The target is U6 snRNA-associated Sm-like protein LSm6: MSRKEALSQFINQIHGRPVAVKLNNGVDYRGVLACLDGYMNICLEQTEEYVNGQLKNKYGDAFIRGNNVLYISTQKRRV

The starting binder is an antibody Fv: VH: QVQLVQSGAEVKKPGSSVKVSCKASGYPIKERFAHWVRQAPGQGLEWIGYILARAGFTEYNQKFKDKATITADESTNTAYMELSSLRSEDTAVYYCARLGTYGGYWGQGTLVTVSS VL: DIQMTQSPSTLSASVGDRVTITCSASSSLGNIHWYQQKPGKAPKLLIYTTSNLASGVPARFSGSGSGTEFTLTISSLQPDDFATYYCHQNLFIPFTFGQGTKVEVK

In silico complex, binder last:
């Protein structure tokens, strides 16, 4: 399975759900996953920016360049 | 309340260009993706592209990347789409839209007619 | 690009009929949306995220499906429901729409 196929399957499962997107520079964006393009760029909604664990900004929509993404994870687990 | 109001209909000659405006009210346009969609007469809907003005970023459907240029002006809360080198095949209604996970808001559409 | 194919392209129906429109995606999707469009008007959102009714949409409309197959159902067709319906995916760029299904008077 290619990296693109694996990412697409993961994104498909979490579309419209809260995620955390960690960037290579250490910044962490949290929001609702909205879209993905062919370059693995990511659209978020209801976006919050965290630096060193601290909330720094809130945005509406956000665009994150795929080249800057270290990983994408789910934001919450059920208890 | 969210509203998108577009500029009026245009009649253009082949080879010319047109710039369609989309004024947003009820939210700062820079905070949301602004999309453009076209509908040729009697046809379905085609996504053209979007802008996120806060990030200075645009993305286009490959089909339209050499035809359309999408911009925004935060000071007037307005998005724009310019169509270049117009041909008769560019005759369509052009919509601006805010397309989100939980809803969609559409402008009223702008008919662009390209004829000799 | 994700191709969205609707079936049927045209549907003749009478008031009171149960109407079902299908939308097939060329690749698996998490969710899709449904729009209604009447002549001379912008599309109107009916169903978002596969099965959720948009604000002000009557309960006779419902959506379901997953993966590559999705449906829009009108449980009892009303005169206001004669229109063209589009499915739409907004997960993968470029965003795409189905070709449309025109529901017309029998």
């Amino acid at each position: 399975m290619s990296r693109k196929e694996a990412l697409s399957q993961f994104i498909n499962q979490i579309h419209g759900r809260p995620v955390a997107v960690k960037l290579n520079n250490g910044v962490d964006y949290r929001g609702v996953l909205a879209c993905l393009d062919g370059y693995m760029n990511i659209c978020l909604e209801q976006t919050e920016e965290y630096v060193n664990g601290q909330l720094k900004n809130k945005y509406g929509d956000a665009f994150i360049r795929g080249n800057n993404v270290l990983y994408i994870s789910t934001q919450k687990r059920r208890v | 309340q969210v509203q998108l109001v577009q500029s009026g209909a245009e009649v253009k000659k082949p080879g010319s260009s047109v710039k369609v405006s989309c004024k947003a009210s009820g939210y700062p346009i820079k905070e949301r993706f602004a999309h453009w969609v076209r509908q040729a007469p009697g046809q379905g809907l085609e996504w053209i592209g979007y802008i996120l003005a806060r990030a200075g970023f645009t993305e286009y459907n490959q089909k339209f990347k050499d035809k359309a240029t999408i911009t925004a002006d935060e000071s007037t809360n307005t998005a724009y789409m310019e169509l270049s080198s117009l041909r008769s095949e560019d005759t369509a209604v052009y919509y601006c839209a805010r397309l989100g996970t939980y809803g969609g808001y559409w402008g009223q559409g702008t008919l662009v007619t390209v004829s000799s | 690009d994700i191709q969205m194919t609707q079936s049927p392209s045209t549907l003749s129906a009478s008031v009171g009929d149960r109407v079902t429109i299908t939308c097939s995606a060329s690749s698996s999707l998490g969710n899709i949306h449904w729009y209604q469009q009447k002549p001379g008007k912008a599309p109107k959102l009916l169903i978002y995220t596969t099965s959720n009714l948009a604000s002000g949409v009557p309960a006779r409309f419902s959506g379901s499906g997953s993966g590559t197959e999705f449906t829009l159902t009108i449980s009892s067709l009303q005169p206001d429901d004669f229109a063209t319906y589009y499915c739409h995916q907004n997960l993968f760029i470029p965003f795409t729409f189905g070709q449309g299904t025109k529901v017309e008077v029998k």

The site spans a target helix bearing Ser8, Ile11 and Asn12, the loop residue His15, and strands that include Cys35 to Asp37, Cys43 to Glu45 and Tyr59 to Phe63. The binder's heavy chain lies mainly along the Tyr59 to Phe63 stretch, while its light chain meets the helix and Leu36. Binder residues carry H: (heavy) or L: (light) and are numbered sequentially along each chain; unprefixed residues are the target's.

All structures and binding outcomes here are computed predictions, not measurements. Each trial modifies the running best, initially the starting design, and only improvements are carried forward.

What does H:Glu59 to Tyr do in CDR-H2, where the glutamate rests against the similarly charged Asp37?

Result: Predicted binding is about the same. The tyrosine only grazes Asp37, and H:Thr101 gains contact with Gly16 and Val32. The like-charge pairing seems to cost little, or its removal is offset by the looser contact.

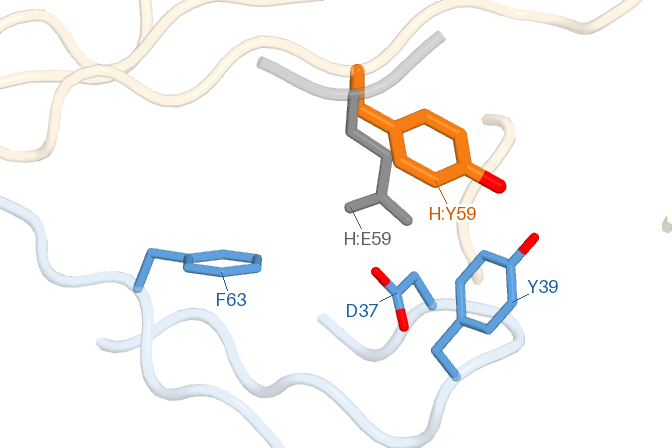
H:Glu59 to Tyr beside Asp37, Tyr39 and Phe63, with the old side chain gray, the new one orange and target residues blue. These views use one predicted model apiece and draw its polar contacts as dashes; a bond that most other predictions lack is treated as absent in the text.

How do H:Leu52 to Ile and L:Phe92 to Leu fare together? The CDR-H2 leucine lies against Asp61, Ala62 and Phe63, and the CDR-L3 phenylalanine against Ser8 and Leu36.

Result: The calculation neither favors nor disfavors the pair. H:Ile52 keeps only Phe63, while L:Leu92 touches Leu36 and Asp37. H:Glu31 and H:Arg54 lose hydrogen bonds to the backbone of Gly60 and Asp61, respectively. Both replacements remain hydrophobic, which may explain the tolerance.

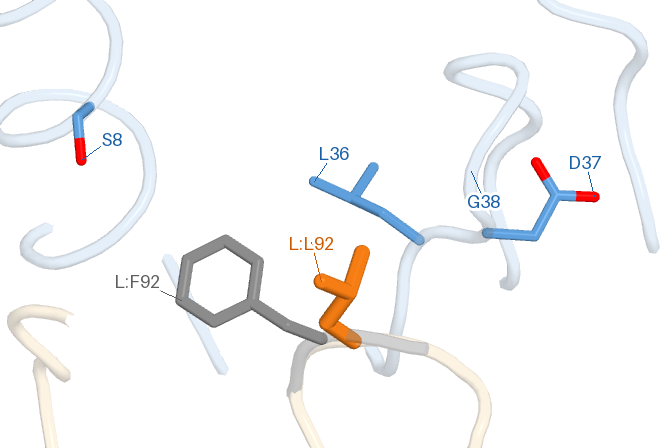
L:Phe92 to Leu, with Ser8, Leu36 and Asp37.

What about H:Leu52 to Tyr with H:Arg54 to Asp? The leucine covers Asp61 to Phe63, and the arginine, also in CDR-H2, leans on Tyr59 and hydrogen-bonds to the Asp61 backbone.

Result: The pair is predicted to weaken binding greatly. No reliable binding arrangement emerges, so there are no contacts to interpret. A negative charge near Asp61 and a bulkier neighbor could each contribute.

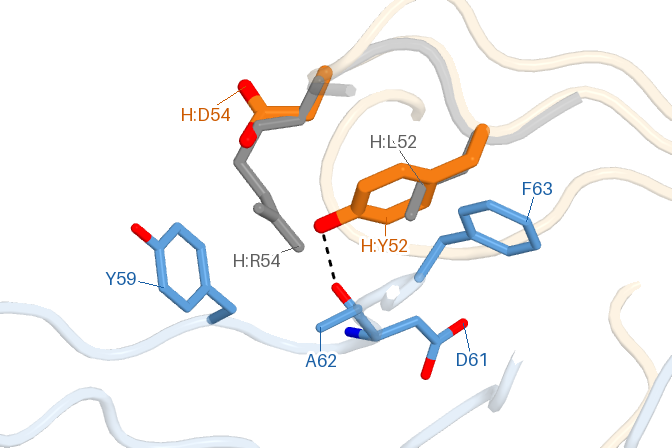
H:Leu52 to Tyr and H:Arg54 to Asp, with Tyr59, Asp61, Ala62 and Phe63.

What follows from H:Leu52 to Gly with H:Gly100 to Lys? The leucine contacts Asp61 to Phe63, whereas the CDR-H3 glycine just brushes Glu45.

Result: Binding is predicted to stay roughly level. H:Gly52 makes no lasting contact, and the lysine only skims Glu45 and Asp61. H:Arg32 loses its salt bridge to Asp61 and H:Arg54 its bond to that residue's backbone, while L:Leu91 gains Cys35 and L:Phe92 gains Asn12. Either the leucine is dispensable or the other changes compensate.

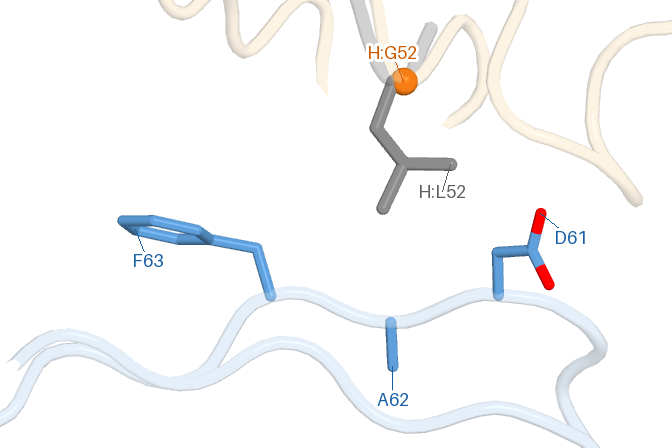
H:Leu52 to Gly, with Asp61, Ala62 and Phe63.

What happens with H:Arg32 to Tyr in CDR-H1, where the arginine lies against Asp61 and forms a salt bridge with it?

Result: This replacement is predicted to strengthen binding and joins the running best. The tyrosine gives up the salt bridge but covers Gly60 as well as Asp61. Glycine leaves its backbone exposed, and covering it with an uncharged side chain may be worth more than a charge pair that competes with water.

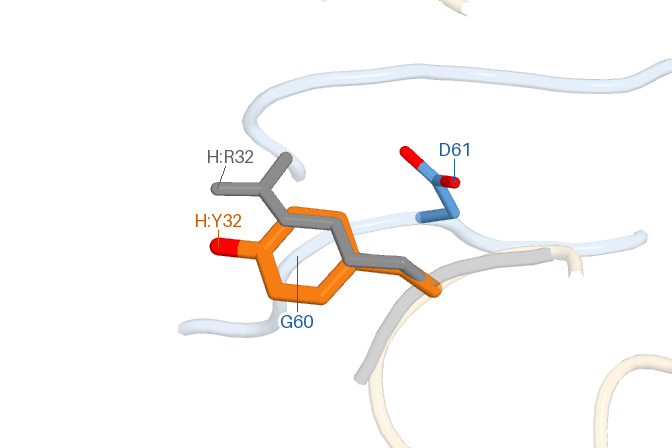
H:Arg32 to Tyr, with Gly60 and Asp61.

How does H:Phe57 to Arg play out in CDR-H2, where the phenylalanine meets Phe63?

Result: The calculation is essentially indifferent. The arginine still touches Phe63 and forms a salt bridge with Asp37, but also approaches the positive Arg65, so attraction and repulsion may cancel. H:Glu59 loses contact with Asp37, while H:Thr101 reaches Val32 and L:Asn31 reaches His15.

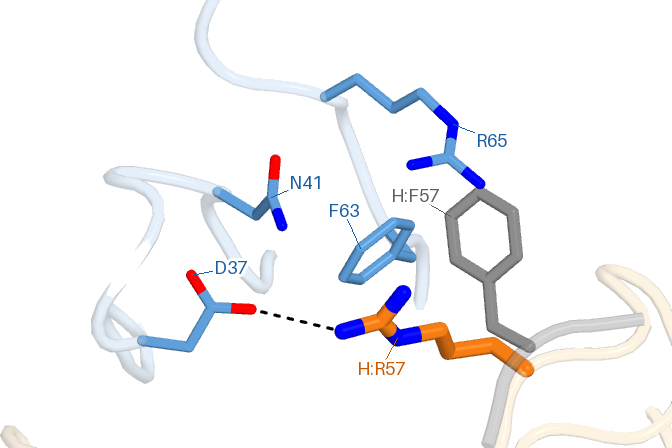
H:Phe57 to Arg, with Asp37, Phe63 and Arg65.

What comes of H:Leu52 to Tyr with L:Leu29 to Phe? The heavy-chain leucine sits against Asp61 to Phe63, and the CDR-L1 leucine only grazes Asn12.

Result: The calculation disfavors the combination. H:Tyr52 touches Asp61 and Phe63 and bonds to the Asp61 backbone, a bond that H:Arg54 loses. L:Phe29 stays marginal. H:Tyr50 slips off Cys43 and H:Glu59 off Asp37, although new contacts form at Val32, Gln46 and His15. Added bulk may shift the fit, but neither replacement can be singled out.

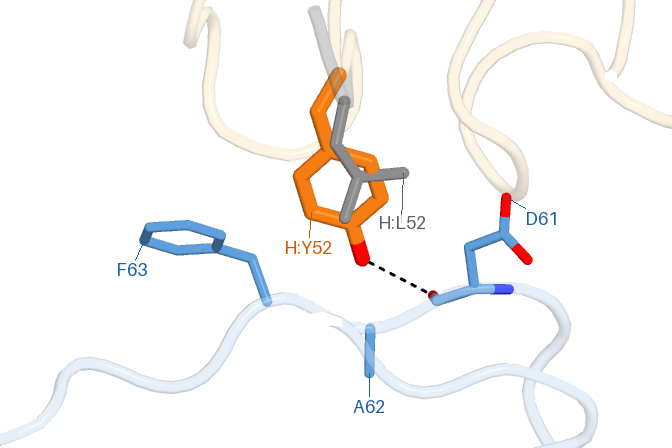
H:Leu52 to Tyr, with Asp61, Ala62 and Phe63.

What is the effect of H:Arg54 to Lys, given the arginine's contact with Tyr59 and its hydrogen bond to the Asp61 backbone?

Result: Lysine is predicted to weaken binding. It keeps the positive charge and the Tyr59 contact but misses the hydrogen bond. Arginine's flat, hydrogen-bonding tip probably matters here, although earlier paired replacements lost that bond without a net penalty.

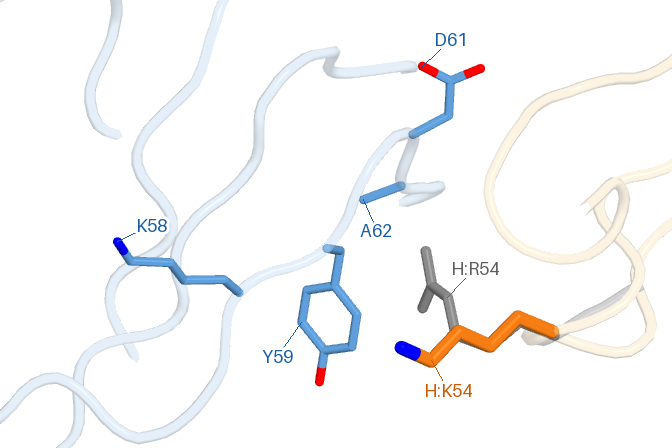
H:Arg54 to Lys, with Tyr59 and Asp61.

How does H:Phe33 to Tyr fare? This CDR-H1 ring nestles against Cys43, Asp61 and Ala62, and its backbone bonds to Asp61.

Result: The replacement is disfavored by the calculation. Tyrosine keeps the Cys43 and Asp61 interactions but exchanges close packing with Ala62 for a hydrogen bond to its backbone. That bond may not repay the cost of fitting a hydroxyl into a snug spot.

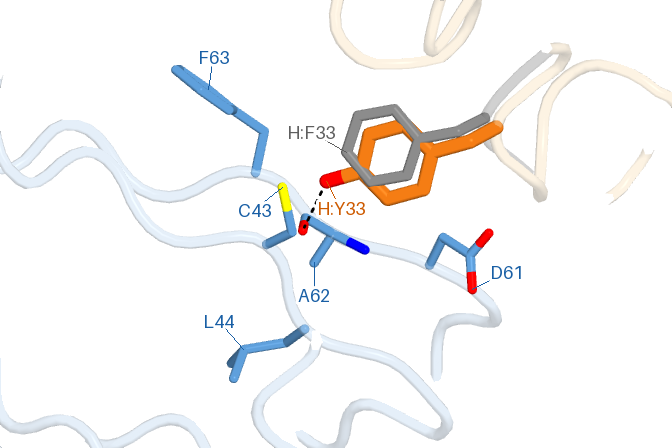
H:Phe33 to Tyr, with Cys43, Asp61 and Ala62.

What does H:Arg54 to Ala do, where the arginine reaches Tyr59 and the Asp61 backbone?

Result: Weaker binding is predicted. Alanine makes no persistent contact with the target. Together with the lysine trial, this suggests that the position benefits from both arginine's reach and its particular tip.

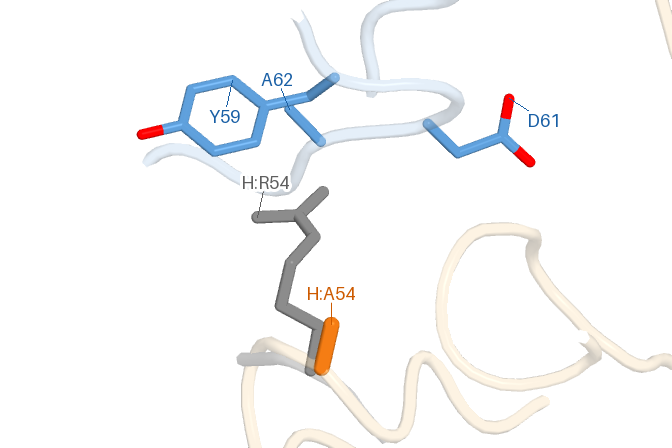
H:Arg54 to Ala, with Tyr59 and Asp61.

What about L:Ser28 to Lys in CDR-L1, where the serine's backbone hydrogen-bonds to Asn12?

Result: Predicted binding hardly moves. Lysine keeps the same bond, probably because a main-chain interaction asks little of the side chain.

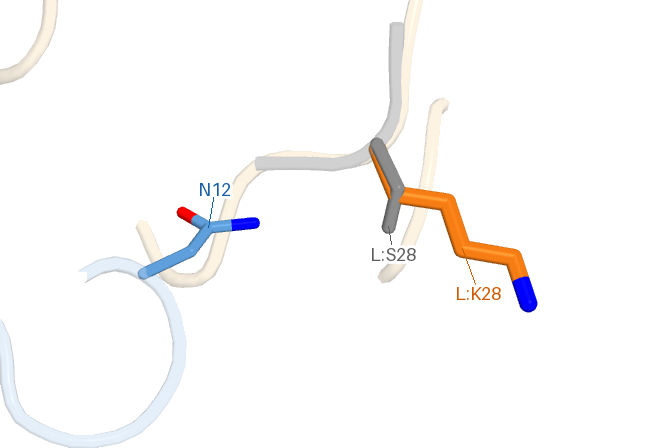
L:Ser28 to Lys, with Asn12.

What follows from H:Tyr32 to Leu, where the ring covers Gly60 and Asp61?

Result: The calculation rates the two about equally, so tyrosine stays. Leucine covers the same residues, while H:Arg98 gains salt bridges to Glu45 and Asp61 and L:Ile93 gains contact with Leu36. Uncharged bulk may matter more than aromaticity, though those gains could mask a loss.

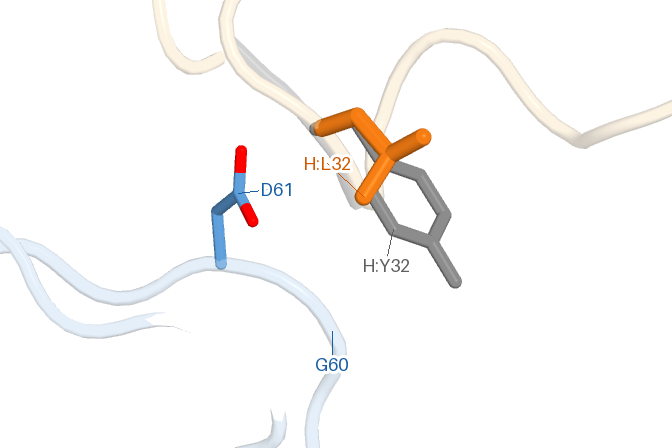
H:Tyr32 to Leu, with Gly60 and Asp61.

What happens with H:Thr101 to Asn in CDR-H3, where both backbone and side chain hydrogen-bond to Glu45?

Result: No clear change in binding is predicted. Asparagine keeps those bonds, rests against Glu45 and adds a bond to the Leu33 backbone. The extra polar contact may merely replace one with water.

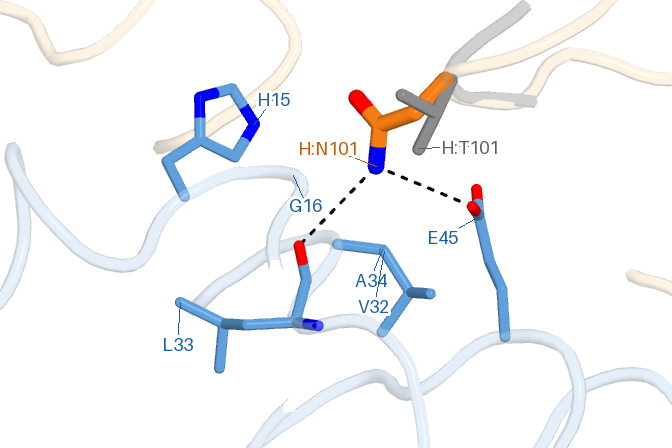
H:Thr101 to Asn, with Leu33 and Glu45.

How do H:Thr101 to Val and L:Phe92 to Tyr fare together? The threonine hydrogen-bonds to Glu45, and in the running best the phenylalanine touches Ser8, Asn12 and Leu36.

Result: The pair is favored by the calculation, and both enter the running best. Valine retains the backbone bond to Glu45 and fits against Gly16, Ala34 and Glu45. Tyrosine contacts Ile11 and Leu36 and hydrogen-bonds to Asn12. L:Ile93 gains contact with Leu36, while L:Gly30 loses its backbone bond to Asn12. Better nonpolar packing and the new hydroxyl are both plausible causes, and their shares cannot be separated.

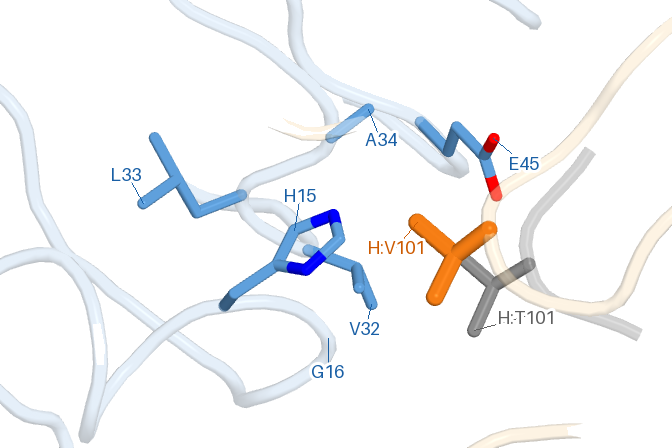
H:Thr101 to Val, with Gly16, Ala34 and Glu45.

What comes of L:Leu29 to Trp, where the leucine has only glancing contact with Asn12?

Result: Tryptophan is predicted to weaken binding. It finds no stable target contact, and L:Asn31 loses a hydrogen bond to His15, although L:Tyr92 gains a bond to the Ser8 backbone and closer contact with Asn12. A large ring may disturb CDR-L1, which would also fit the earlier trial containing L:Phe29.

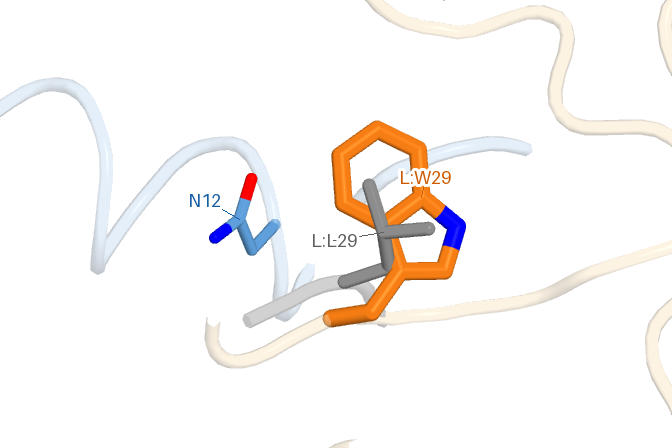
L:Leu29 to Trp, with Asn12.

What does L:Asn31 to Phe do in CDR-L1, where the asparagine hydrogen-bonds to His15?

Result: The prediction is largely unchanged. The ring lies against His15 instead, and H:Tyr102 reaches Gly16, but L:Leu91 loses Cys35 and L:Tyr92 its bond to Asn12. Gains and losses appear to balance.

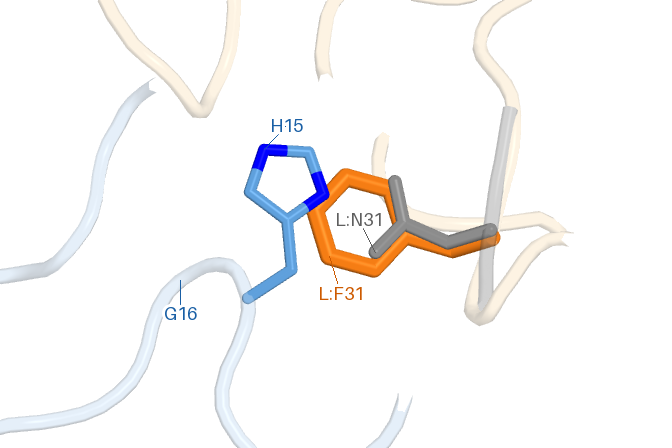
L:Asn31 to Phe, with His15 and Gly16.

How does H:Phe57 to Trp play out, where the phenylalanine rests against Phe63?

Result: Binding is expected to remain about the same. Tryptophan also meets only Phe63, so its larger ring apparently finds nothing more to use.

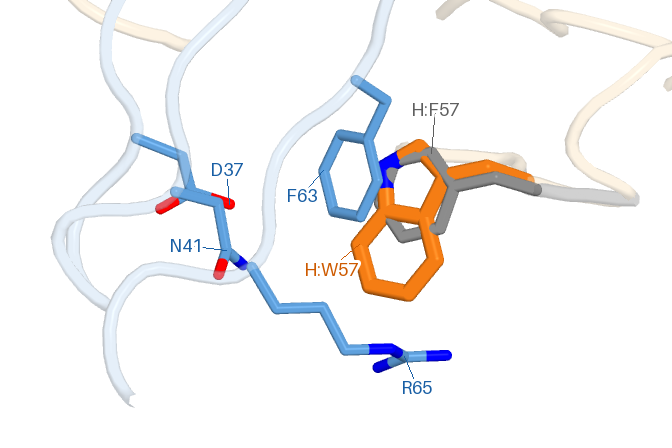
H:Phe57 to Trp, with Asp37, Phe63 and Arg65.

What is the effect of H:Phe57 to Val, at that same contact with Phe63?

Result: Valine is predicted to strengthen binding and joins the running best. It too touches Phe63, so the contacts do not explain the gain. Since phenylalanine, arginine and tryptophan perform alike, a compact, branched side chain may simply fit more easily.

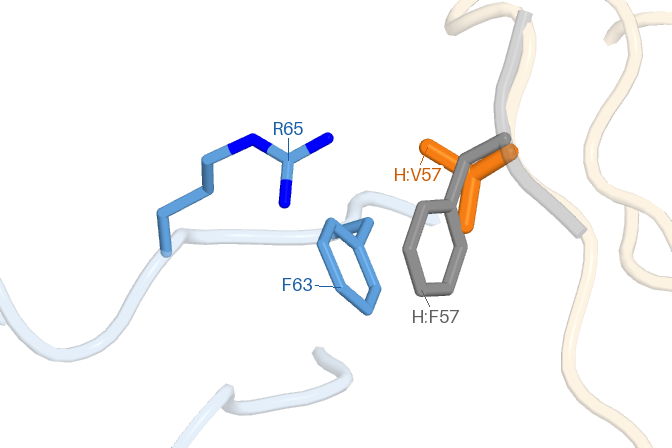
H:Phe57 to Val, with Phe63 and Arg65.

The best design overall carries H:Arg32 to Tyr, H:Phe57 to Val, H:Thr101 to Val and L:Phe92 to Tyr. The calculation strongly favors it over the start and models its interface with confidence.

Its sequence is: VH: QVQLVQSGAEVKKPGSSVKVSCKASGYPIKEYFAHWVRQAPGQGLEWIGYILARAGVTEYNQKFKDKATITADESTNTAYMELSSLRSEDTAVYYCARLGVYGGYWGQGTLVTVSS VL: DIQMTQSPSTLSASVGDRVTITCSASSSLGNIHWYQQKPGKAPKLLIYTTSNLASGVPARFSGSGSGTEFTLTISSLQPDDFATYYCHQNLYIPFTFGQGTKVEVK

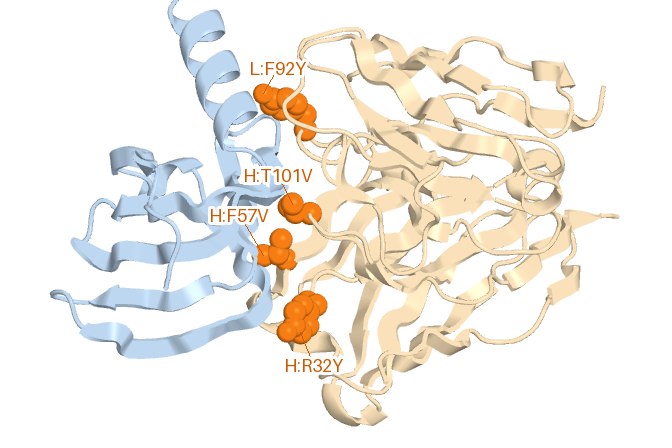
The whole final complex, with the target pale blue, the binder pale orange and side chains that differ from the start as orange spheres.

What does this target want from a binder? The predictions favor an interface anchored by backbone hydrogen bonds: H:Glu31 and H:Phe33 to Asp61, H:Val101 to Glu45, L:Ser28 to Asn12, and L:Leu91 and L:Ile93 to Leu36. Around these, they favor uncharged bulk at H:32 over Gly60, phenylalanine at H:33 beside Cys43 and Ala62, arginine at H:54 against Tyr59, and compact valine at H:57 against Phe63. Valine at H:101 and tyrosine at L:92 are favored as a pair, alongside the hydrophobic CDR-L3 residues that cover Ile11, Cys35 and Leu36.

The predictions argue against tyrosine at H:33, lysine or alanine at H:54, and tryptophan at L:29. Tyrosine at H:52, aspartate at H:54 and phenylalanine at L:29 are also suspect, though they appear only in combinations. An extra salt bridge or hydrogen bond does not by itself improve predicted binding here, and well-fitted, uncharged side chains are the more promising choice.